# Fitting a nanobody to a helical face of arsenate reductase

A helical surface rich in alanine poses an awkward chemical problem. Methyl groups offer little area to bury and no hydrogen bonds, while the charged residues around them are costly to strip of water. This was the kind of site that a nanobody (VHH) faced on arsenate reductase from Bacteria candidate phyla. All structures and outcomes described here came from computational prediction, and binding was never measured.

Target sequence: MRAILYDKSCDCPASELARRALADARVDFESRSLEAHPVDRDGALRLARGAKRFLVKTGAGFVRRDAVEEPVSDAQALDWLLHEDGLLRVPVLVWGDLLVRGYTDELYARALAEPPAPS

Starting nanobody: QVQLVESGGGLVRPGGSLRLSCAASGSDVSSMYMGWYRQAPGKQRELVARILTDGTLYYADSVKGRFTISRDNAKNAVYLQMNSLKPEDTAVYYCNAIELHGRLRNYWGQGTQVTVSS

Predicted complex (target, then binder):
């Protein structure tokens, strides 16, 4: 399964770090830049509904959510995924049934340590 | 700089066993997320087993019950015990370390070939 990284091509250090982390880990991925392909509210909801596991950056660390056991409402998904300008917060990694929002070293180390579930 | 050296690969018959070793230097295996990946010809590299710093284990579904990852902190090594081997397990096996000291870094060994064939 090929991963998709929603990112920005410039002026986004978190996107650069995410791309580097995936490349260093030898993950096969496609970048999909928000500049060329903006993702709005409906797009963000479609991504969230496709995921069964979430790893989401928070101000205190990150949250891990198993959406099969504790479903993610649309309101929660938008709070996690949508920037105040109405576009997807980047970076967002979609990897099988895993969605990772944001970048920290610990967050990506955890994503890389937990293999994606079969689709 | 972390360096990883795998050993223990070889040719084995179906149903046989092998034990892979990964010797680490430059950092303690207890402070890194250690793992084994494999890559068969024409396929993507896939995670086989992982051991986290707190001892949490992960296995790919295809190897559960047959493979065991372990860590020996005194020898600064990790191991992959592979039992009930099948032709589908034929691959190059790579040791991987995820280190968070400073910045997130991935380290890879050179790989060791495992061939399961009659």
């Amino acid at each position: 399964m090929r991963a998709i990284l929603y990112d920005k091509s410039c002026d986004c250090p978190a996107s650069e770090l995410a791309r580097r982390a995936l490349a260093d880990a030898r993950v096969d991925f496609e970048s999909r830049s928000l500049e060329a392909h903006p993702v709005d509210r409906d797009g963000a909801l479609r991504l969230a509904r496709g995921a069964k596991r979430f790893l989401v950056k928070t101000g205190a660390g990150f949250v891990r959510r198993d959406a099969v056991e504790e479903p993610v409402s649309d309101a929660q998904a938008l709070d996690w995924l949508l920037h105040e300008d109405g576009l997807l917060r980047v970076p967002v990694l979609v990897w099988g049934d895993l969605l990772v929002r944001g970048y920290t070293d610990e967050l990506y180390a955890r994503a890389l340590a937990e293999p994606p579930a079969p689709s | 700089q972390v360096q990883l050296v795998e050993s223990g690969g070889g040719l084995v018959r179906p149903g046989g066993s092998l034990r892979l070793s990964c010797a680490a230097s430059g950092s303690d295996v207890s402070s890194m997320y250690m793992g084994w990946y494999r890559q068969a010809p024409g396929k993507q590299r896939e995670l086989v087993a992982r051991i986290l710093t707190d001892g949490t284990l992960y296995y790919a579904d295809s190897v559960k019950g047959r493979f065991t990852i372990s860590r020996d902190n005194a020898k600064n090594a990790v191991y992959l015990q592979m039992n009930s081997l099948k032709p589908e397990d034929t691959a190059v096996y790579y040791c991987n370390a995820i280190e968070l000291h400073g910045r997130l870094r991935n380290y890879w060994g050179q790989g060791t070939q495992v061939t399961v064939s009659s």

Numbering runs sequentially along each chain and follows no antibody scheme. Each variant was made from, and compared with, the working design, meaning the best design up to that point.

## The starting interface

The binder's CDR3 lay across two helical stretches of the target. Its Ile98, Leu100 and Leu104 covered the stretch from target Asp105 to Leu112, while binder Asn106 and framework Trp108 met the other around target Asp24 and Ala25. Binder Tyr33 in CDR1 and Arg50 in CDR2 converged on target Ala113, and framework residues reached the adjoining target loops.

## The CDR2 edge

Swapping binder Thr53 to Asp in CDR2 left predicted affinity about the same. Neither side chain made a lasting contact with the target, so the new carboxylate probably stayed in water. The swap was not kept.

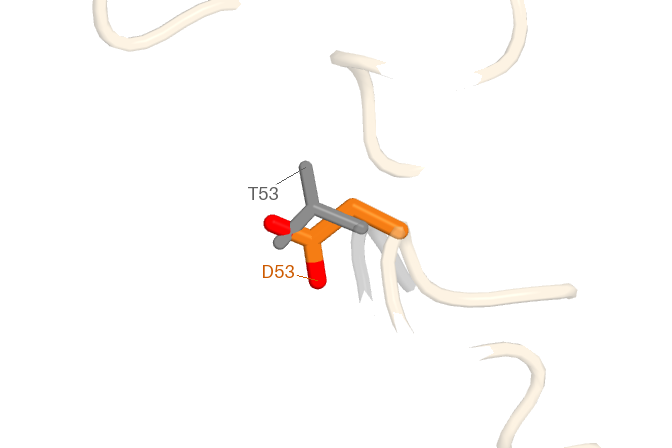
Binder Thr53 to Asp, with the old side chain gray and the new one orange; target residues, blue in other close-ups, are too distant to appear. These views use one predicted model apiece and draw its polar contacts as dashes; some don't hold up in repeat predictions, and the text doesn't count them.

Next door, binder Leu52 to Trp also produced no clear change in predicted affinity. Leucine had only grazed target Arg110 and Ala113, whereas the larger indole rested against both, and the pose shifted. Binder Tyr33 gained contact with target Arg110, the backbone of binder Gly102 hydrogen-bonded to target Asp105, and binder Arg103 formed a salt bridge with target Asp24. Binder Arg45 also moved away from the like-charged target Arg26.

However, binder Arg50 lost its hydrogen bond to the backbone of target Leu112, and binder Leu100 came off target Asp105. Gains and losses may have cancelled, and Leu52 stayed.

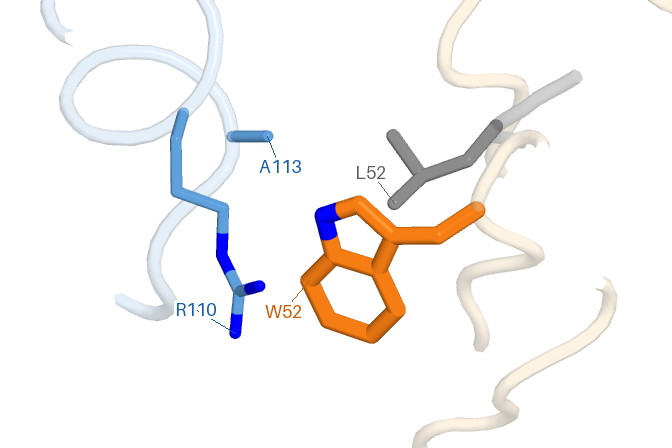
Binder Leu52 to Trp, beside target Arg110 and Ala113.

## CDR3 against the helices

With binder Asn106 to Trp, predicted affinity fell sharply. The small amide had sat against target Asp24 and Ala25, but the variant could not be placed reliably on the target, so its contacts were unknown. An indole may simply have been too bulky so close to a helix. Asn106 was retained.

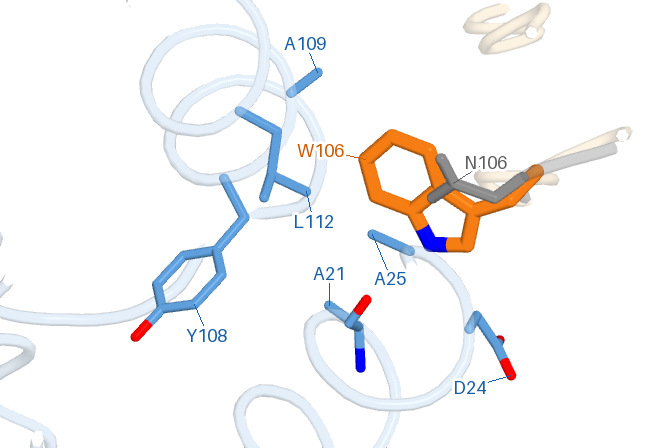
Binder Asn106 to Trp, among target residues including Ala21, Asp24, Ala25 and Tyr108.

Pairing binder Ile98 to Val with Leu100 to Ile lowered predicted affinity. Ile98 had touched target Ala109 and Leu112, and Leu100 had covered target Asp105, Glu106 and Ala109. No dependable pose emerged for the variant. Both swaps preserved hydrophobicity, but one removed a carbon and the other moved a branch toward the backbone, so either could have loosened the fit. Neither was kept.

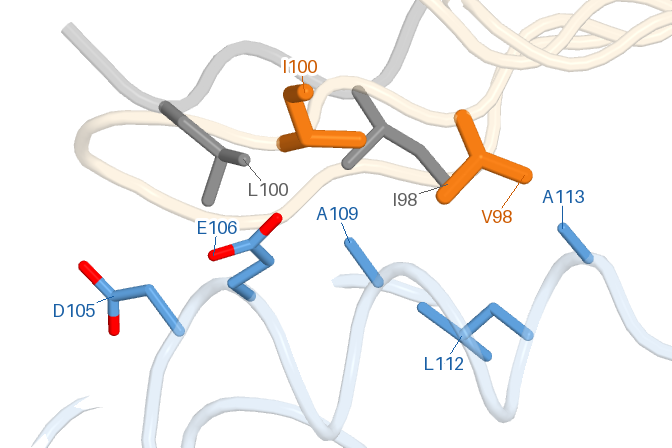
Binder Ile98 to Val and Leu100 to Ile, with target Asp105, Glu106, Ala109, Leu112 and Ala113.

Binder Leu104 to Thr brought a large fall in predicted affinity. Leucine had lain against target Asp105, Tyr108 and Ala109, with its backbone hydrogen-bonded to that aspartate. The variant's placement was uncertain, but a shorter, more polar threonine would plausibly cover the tyrosine ring and alanine methyl less well. Leucine remained.

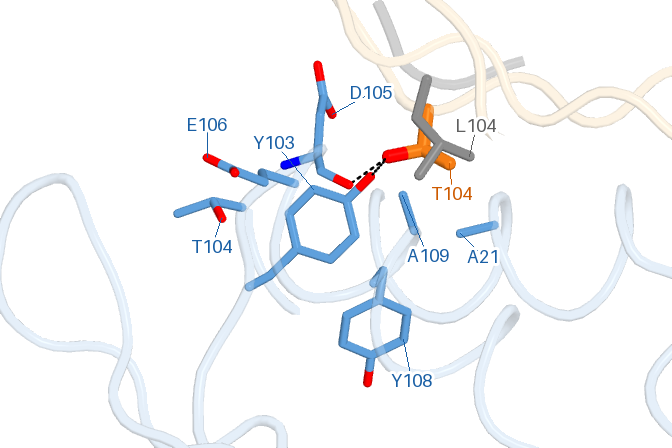
Binder Leu104 to Thr, near target Asp105, Tyr108, Ala109 and their neighbours.

When binder Ile98 to Phe was combined with Arg103 to Ser, predicted affinity dropped steeply, and no trustworthy pose was found. Ile98 had rested on target Ala109 and Leu112, while Arg103 had merely brushed target Asp105. Crowding by the rigid phenyl ring was one reasonable explanation, although losing a positive charge near the aspartate could also have mattered. The pair was discarded.

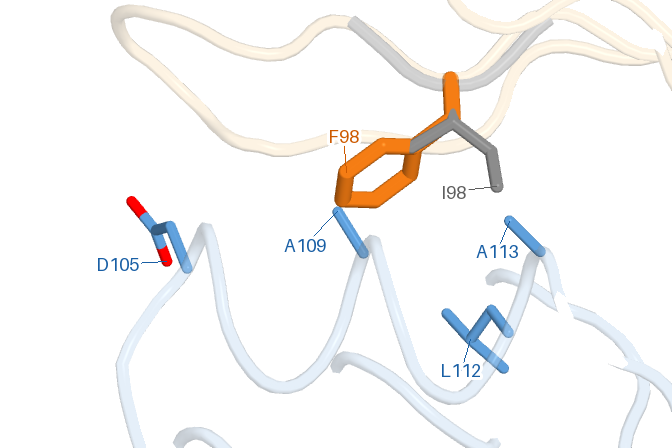
Binder Ile98 to Phe, overlaid on the working design's pose, with target Asp105, Ala109, Leu112 and Ala113.

## The loops around target Ala109 and Ala113

In CDR2, binder Leu52 to Asp sent predicted affinity far down. Leucine's contact with target Arg110 and Ala113 had been slight, and the variant had no reliable pose, so contacts explained little. Since tryptophan had been tolerated, the cost may have come from partly burying a carboxylate, despite the arginine nearby. Leu52 was kept.

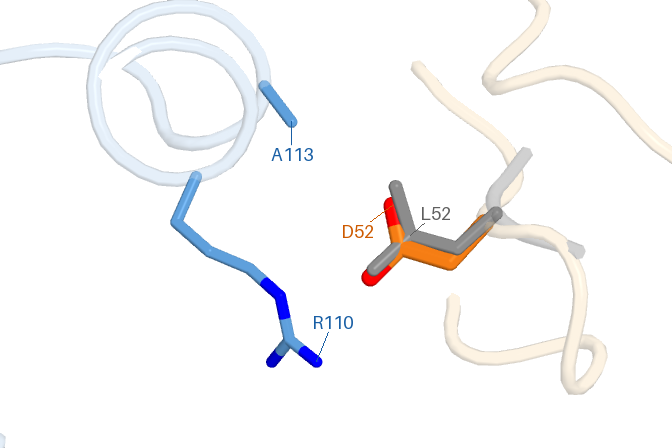
Binder Leu52 to Asp, beside target Arg110 and Ala113.

Binder Tyr33 to Met in CDR1, together with Arg50 to Val in CDR2, greatly reduced predicted affinity. The tyrosine had covered target Ala109 and Ala113, while the arginine had leaned on target Ala113 and hydrogen-bonded to the backbone of Leu112. The new contacts could not be established. Methionine lacked the flat ring and valine's side chain could not donate that bond, so either loss might have been responsible. Both swaps were dropped.

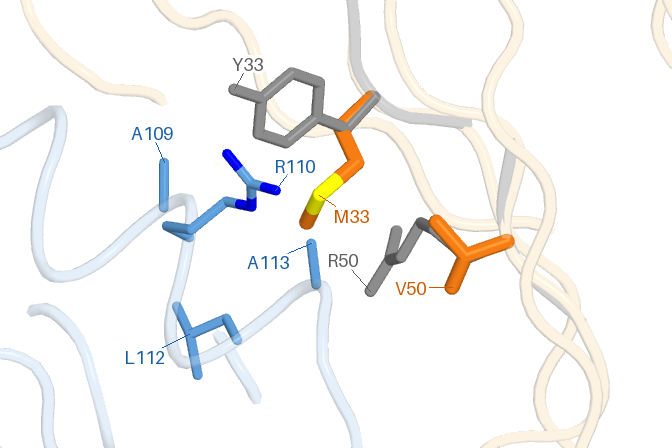
Binder Tyr33 to Met and Arg50 to Val, overlaid on the working design's pose, with target Ala109, Arg110, Leu112 and Ala113.

On its own, binder Tyr33 to Trp caused a steep fall in predicted affinity. Tyrosine's fit over target Ala109 and Ala113 gave way to an uncertain pose. Aromatic character was evidently not enough, perhaps because the wider ring held the binder away from these small residues. The working design was unchanged.

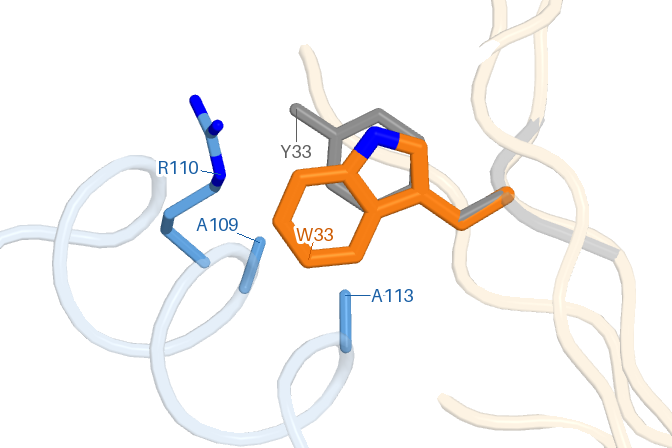
Binder Tyr33 to Trp, overlaid on the working design's pose, with target Ala109, Arg110 and Ala113.

Back in CDR3, binder Leu104 to Arg lowered predicted affinity by a wide margin. Arginine might in principle have paired with target Asp105, but no credible pose supported this. As with threonine, the likely cost was the loss of leucine's nonpolar cover over target Tyr108 and Ala109. The swap was set aside.

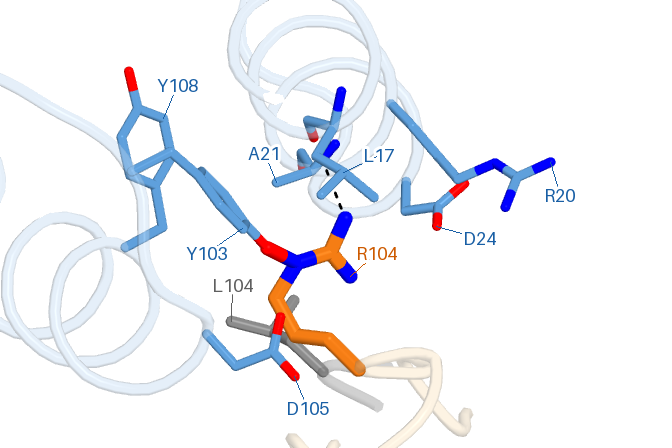
Binder Leu104 to Arg, among target residues including Arg20, Asp24, Asp105 and Tyr108.

A variant carrying binder Tyr33 to Phe and, in CDR2, Tyr58 to Asn showed much lower predicted affinity. The first swap removed only a hydroxyl from the ring over target Ala109 and Ala113. The second put a small amide where a ring had skimmed target Pro115. With two changes and no settled pose, the cause could not be assigned, and the variant was not adopted.

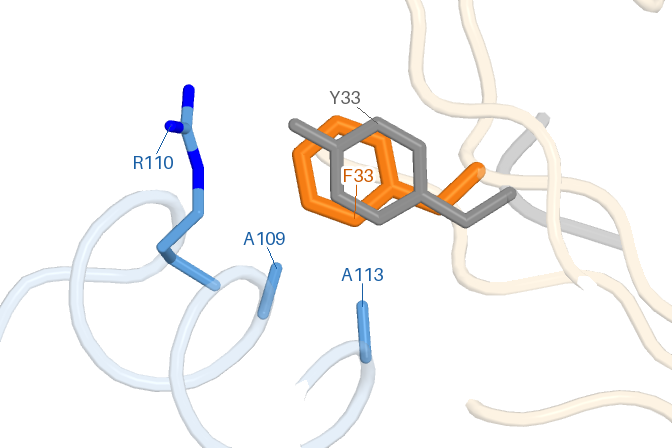
Binder Tyr33 to Phe, facing target Ala109, Arg110 and Ala113.

Combining binder Tyr33 to Trp with Leu100 to Ile made predicted affinity fall heavily. Both original residues had touched target Ala109, and their replacements could not be positioned with confidence. Tryptophan alone had already been enough for a large predicted loss, so this said little about isoleucine except that it offered no rescue. Neither went forward.

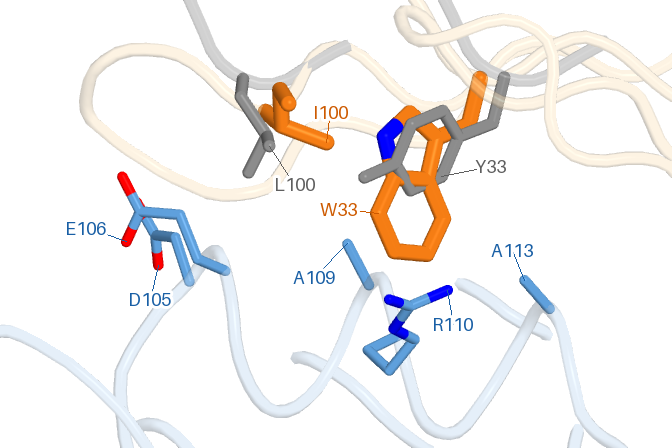
Binder Tyr33 to Trp and Leu100 to Ile, with target Asp105, Glu106, Ala109, Arg110 and Ala113.

After binder Tyr33 to Leu and Leu104 to Ile, predicted affinity was again far lower. The original pair had covered the target helix from Asp105 to Ala113, whereas the variant's arrangement was unresolved. Both replacements were nonpolar, which suggested that shape mattered, whether the ring at one position or the branching at the other. The starting sequence remained the working design.

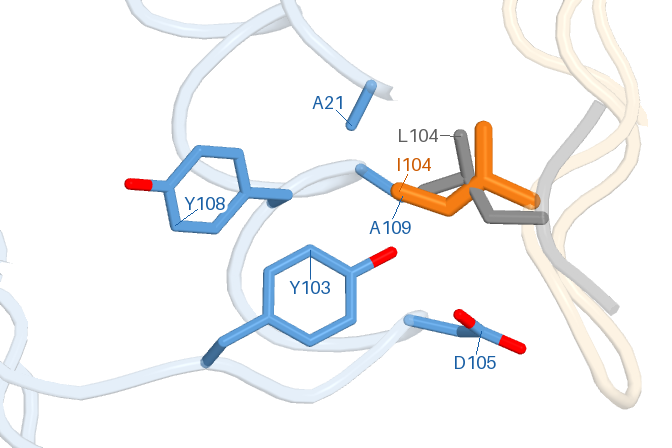
Binder Leu104 to Ile, with target Ala21, Tyr103, Asp105, Tyr108 and Ala109.

## The base of CDR3 and the surrounding loops

With binder Ile98 to Leu and Asn106 to Ile, predicted affinity rose sharply. Leu98 kept the contacts with target Ala109 and Leu112. Ile106 still met target Asp24 and Ala25, and now also reached Ala21, a helical turn away.

A medium-sized hydrocarbon probably suited these alanines better than a polar amide or a bulky indole, and leucine's different branching may have eased the fit at position 98. Neither swap was tested alone, so the gain belonged to the pair. Both entered the working design.

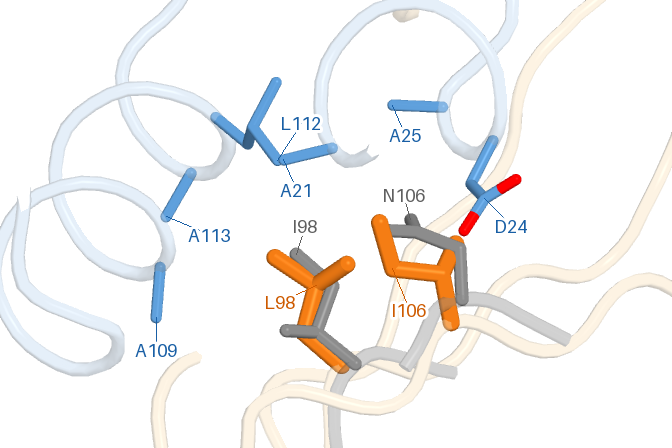
Binder Ile98 to Leu and Asn106 to Ile, with target Ala21, Asp24, Ala25, Ala109, Leu112 and Ala113.

In CDR1, binder Asp28 to Leu left predicted affinity essentially level. Neither residue engaged the target consistently, so the added hydrocarbon presumably had nothing there to bury. Elsewhere, binder Arg103 no longer sat near the like-charged target Arg20, with no evident benefit. The swap was not carried forward.

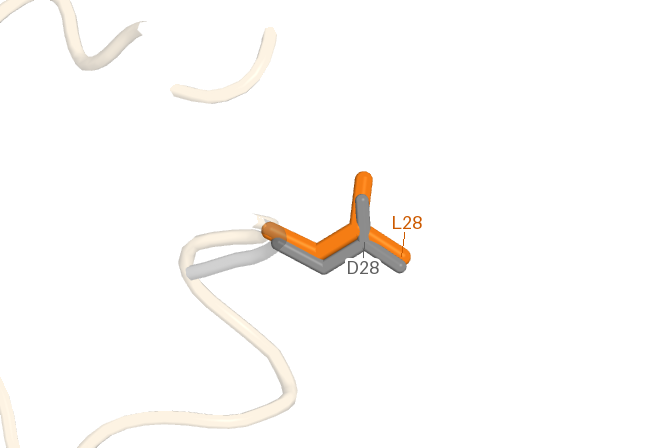
Binder Asp28 to Leu, with no target residue near enough to be drawn.

Binder Tyr33 to Phe, this time with Tyr58 to Met, raised predicted affinity. Phenylalanine preserved the ring contact with target Ala109 and Ala113. Methionine lay against target Pro115, as Tyr58 had by this stage. In the binder's framework, Tyr37 gained a hydrogen bond to the backbone of target Leu112 and Ala60 met target Pro116, while Leu47 left target Pro115.

Nonpolar methionine may have suited the proline ring better than asparagine had in the earlier pairing. CDR3 had also changed in between, however, so the comparison isolated neither position. Both swaps joined the working design.

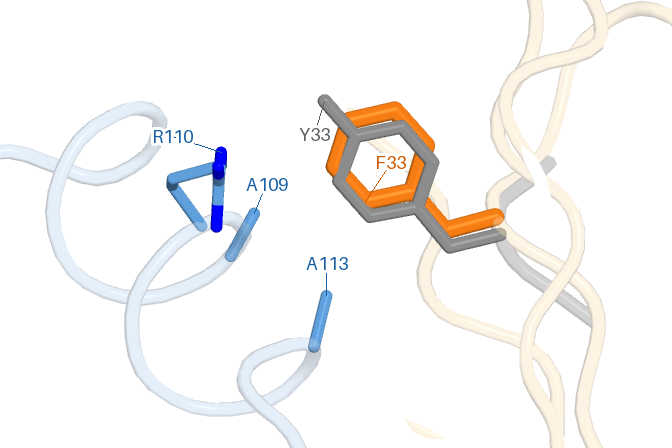
Binder Tyr33 to Phe, shown with target Ala109, Arg110 and Ala113.

Swapping binder Arg105 to Asn in CDR3 gave a rise in predicted affinity. Neither side chain held a steady contact with the target, so the contacts did not explain the result. An effect on loop shape or overall charge was possible. The swap was kept.

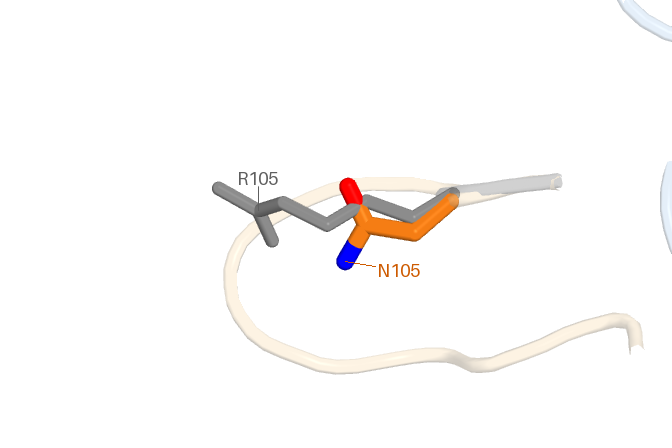
Binder Arg105 to Asn, with no target residue within drawing distance.

## The whole interface

The best design overall carried five binder swaps: Tyr33 to Phe, Tyr58 to Met, Ile98 to Leu, Arg105 to Asn and Asn106 to Ile. Its predicted affinity was far above that of the starting nanobody, and its interface was modelled with confidence.

Final nanobody: QVQLVESGGGLVRPGGSLRLSCAASGSDVSSMFMGWYRQAPGKQRELVARILTDGTLMYADSVKGRFTISRDNAKNAVYLQMNSLKPEDTAVYYCNALELHGRLNIYWGQGTQVTVSS

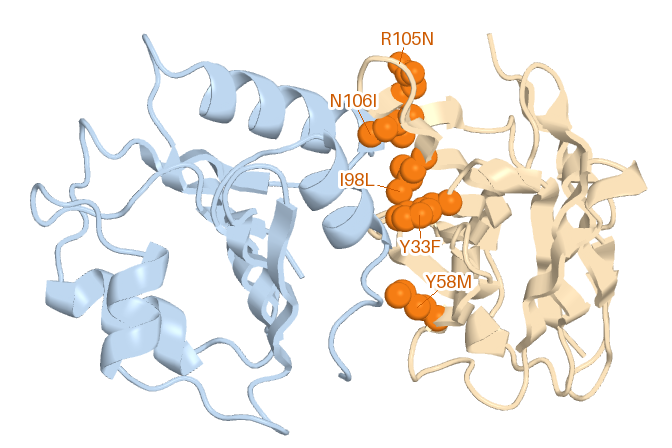
The final complex, with the target pale blue, the binder pale orange and the side chains that differ from the start as orange spheres.

## What the site favored

The predictions favored closely fitted nonpolar side chains over the target's helical alanines. In the binder's CDR3, that meant leucines at 98, 100 and 104 around target Ala109, and isoleucine at 106 against target Ala21 and Ala25. They also favored a single aromatic ring at binder position 33, over target Ala109 and Ala113, with phenylalanine doing best alongside methionine at 58 on target Pro115.

Modelled hydrogen bonds went mainly to the target's backbone, from binder Tyr37 and Arg50 to Leu112 and from binder Trp108 to Asp24, though none of these donors was tested alone. Away from direct contact, asparagine was preferred to arginine at binder position 105.

The predictions argued against tryptophan at binder positions 33 and 106, threonine or arginine at 104, and aspartate at 52. Paired swaps further suggested caution with valine or phenylalanine at 98, isoleucine at 100 or 104, and removal of the ring at 33 or the arginine at 50. On this surface, size and branching appeared to matter as much as hydrophobicity.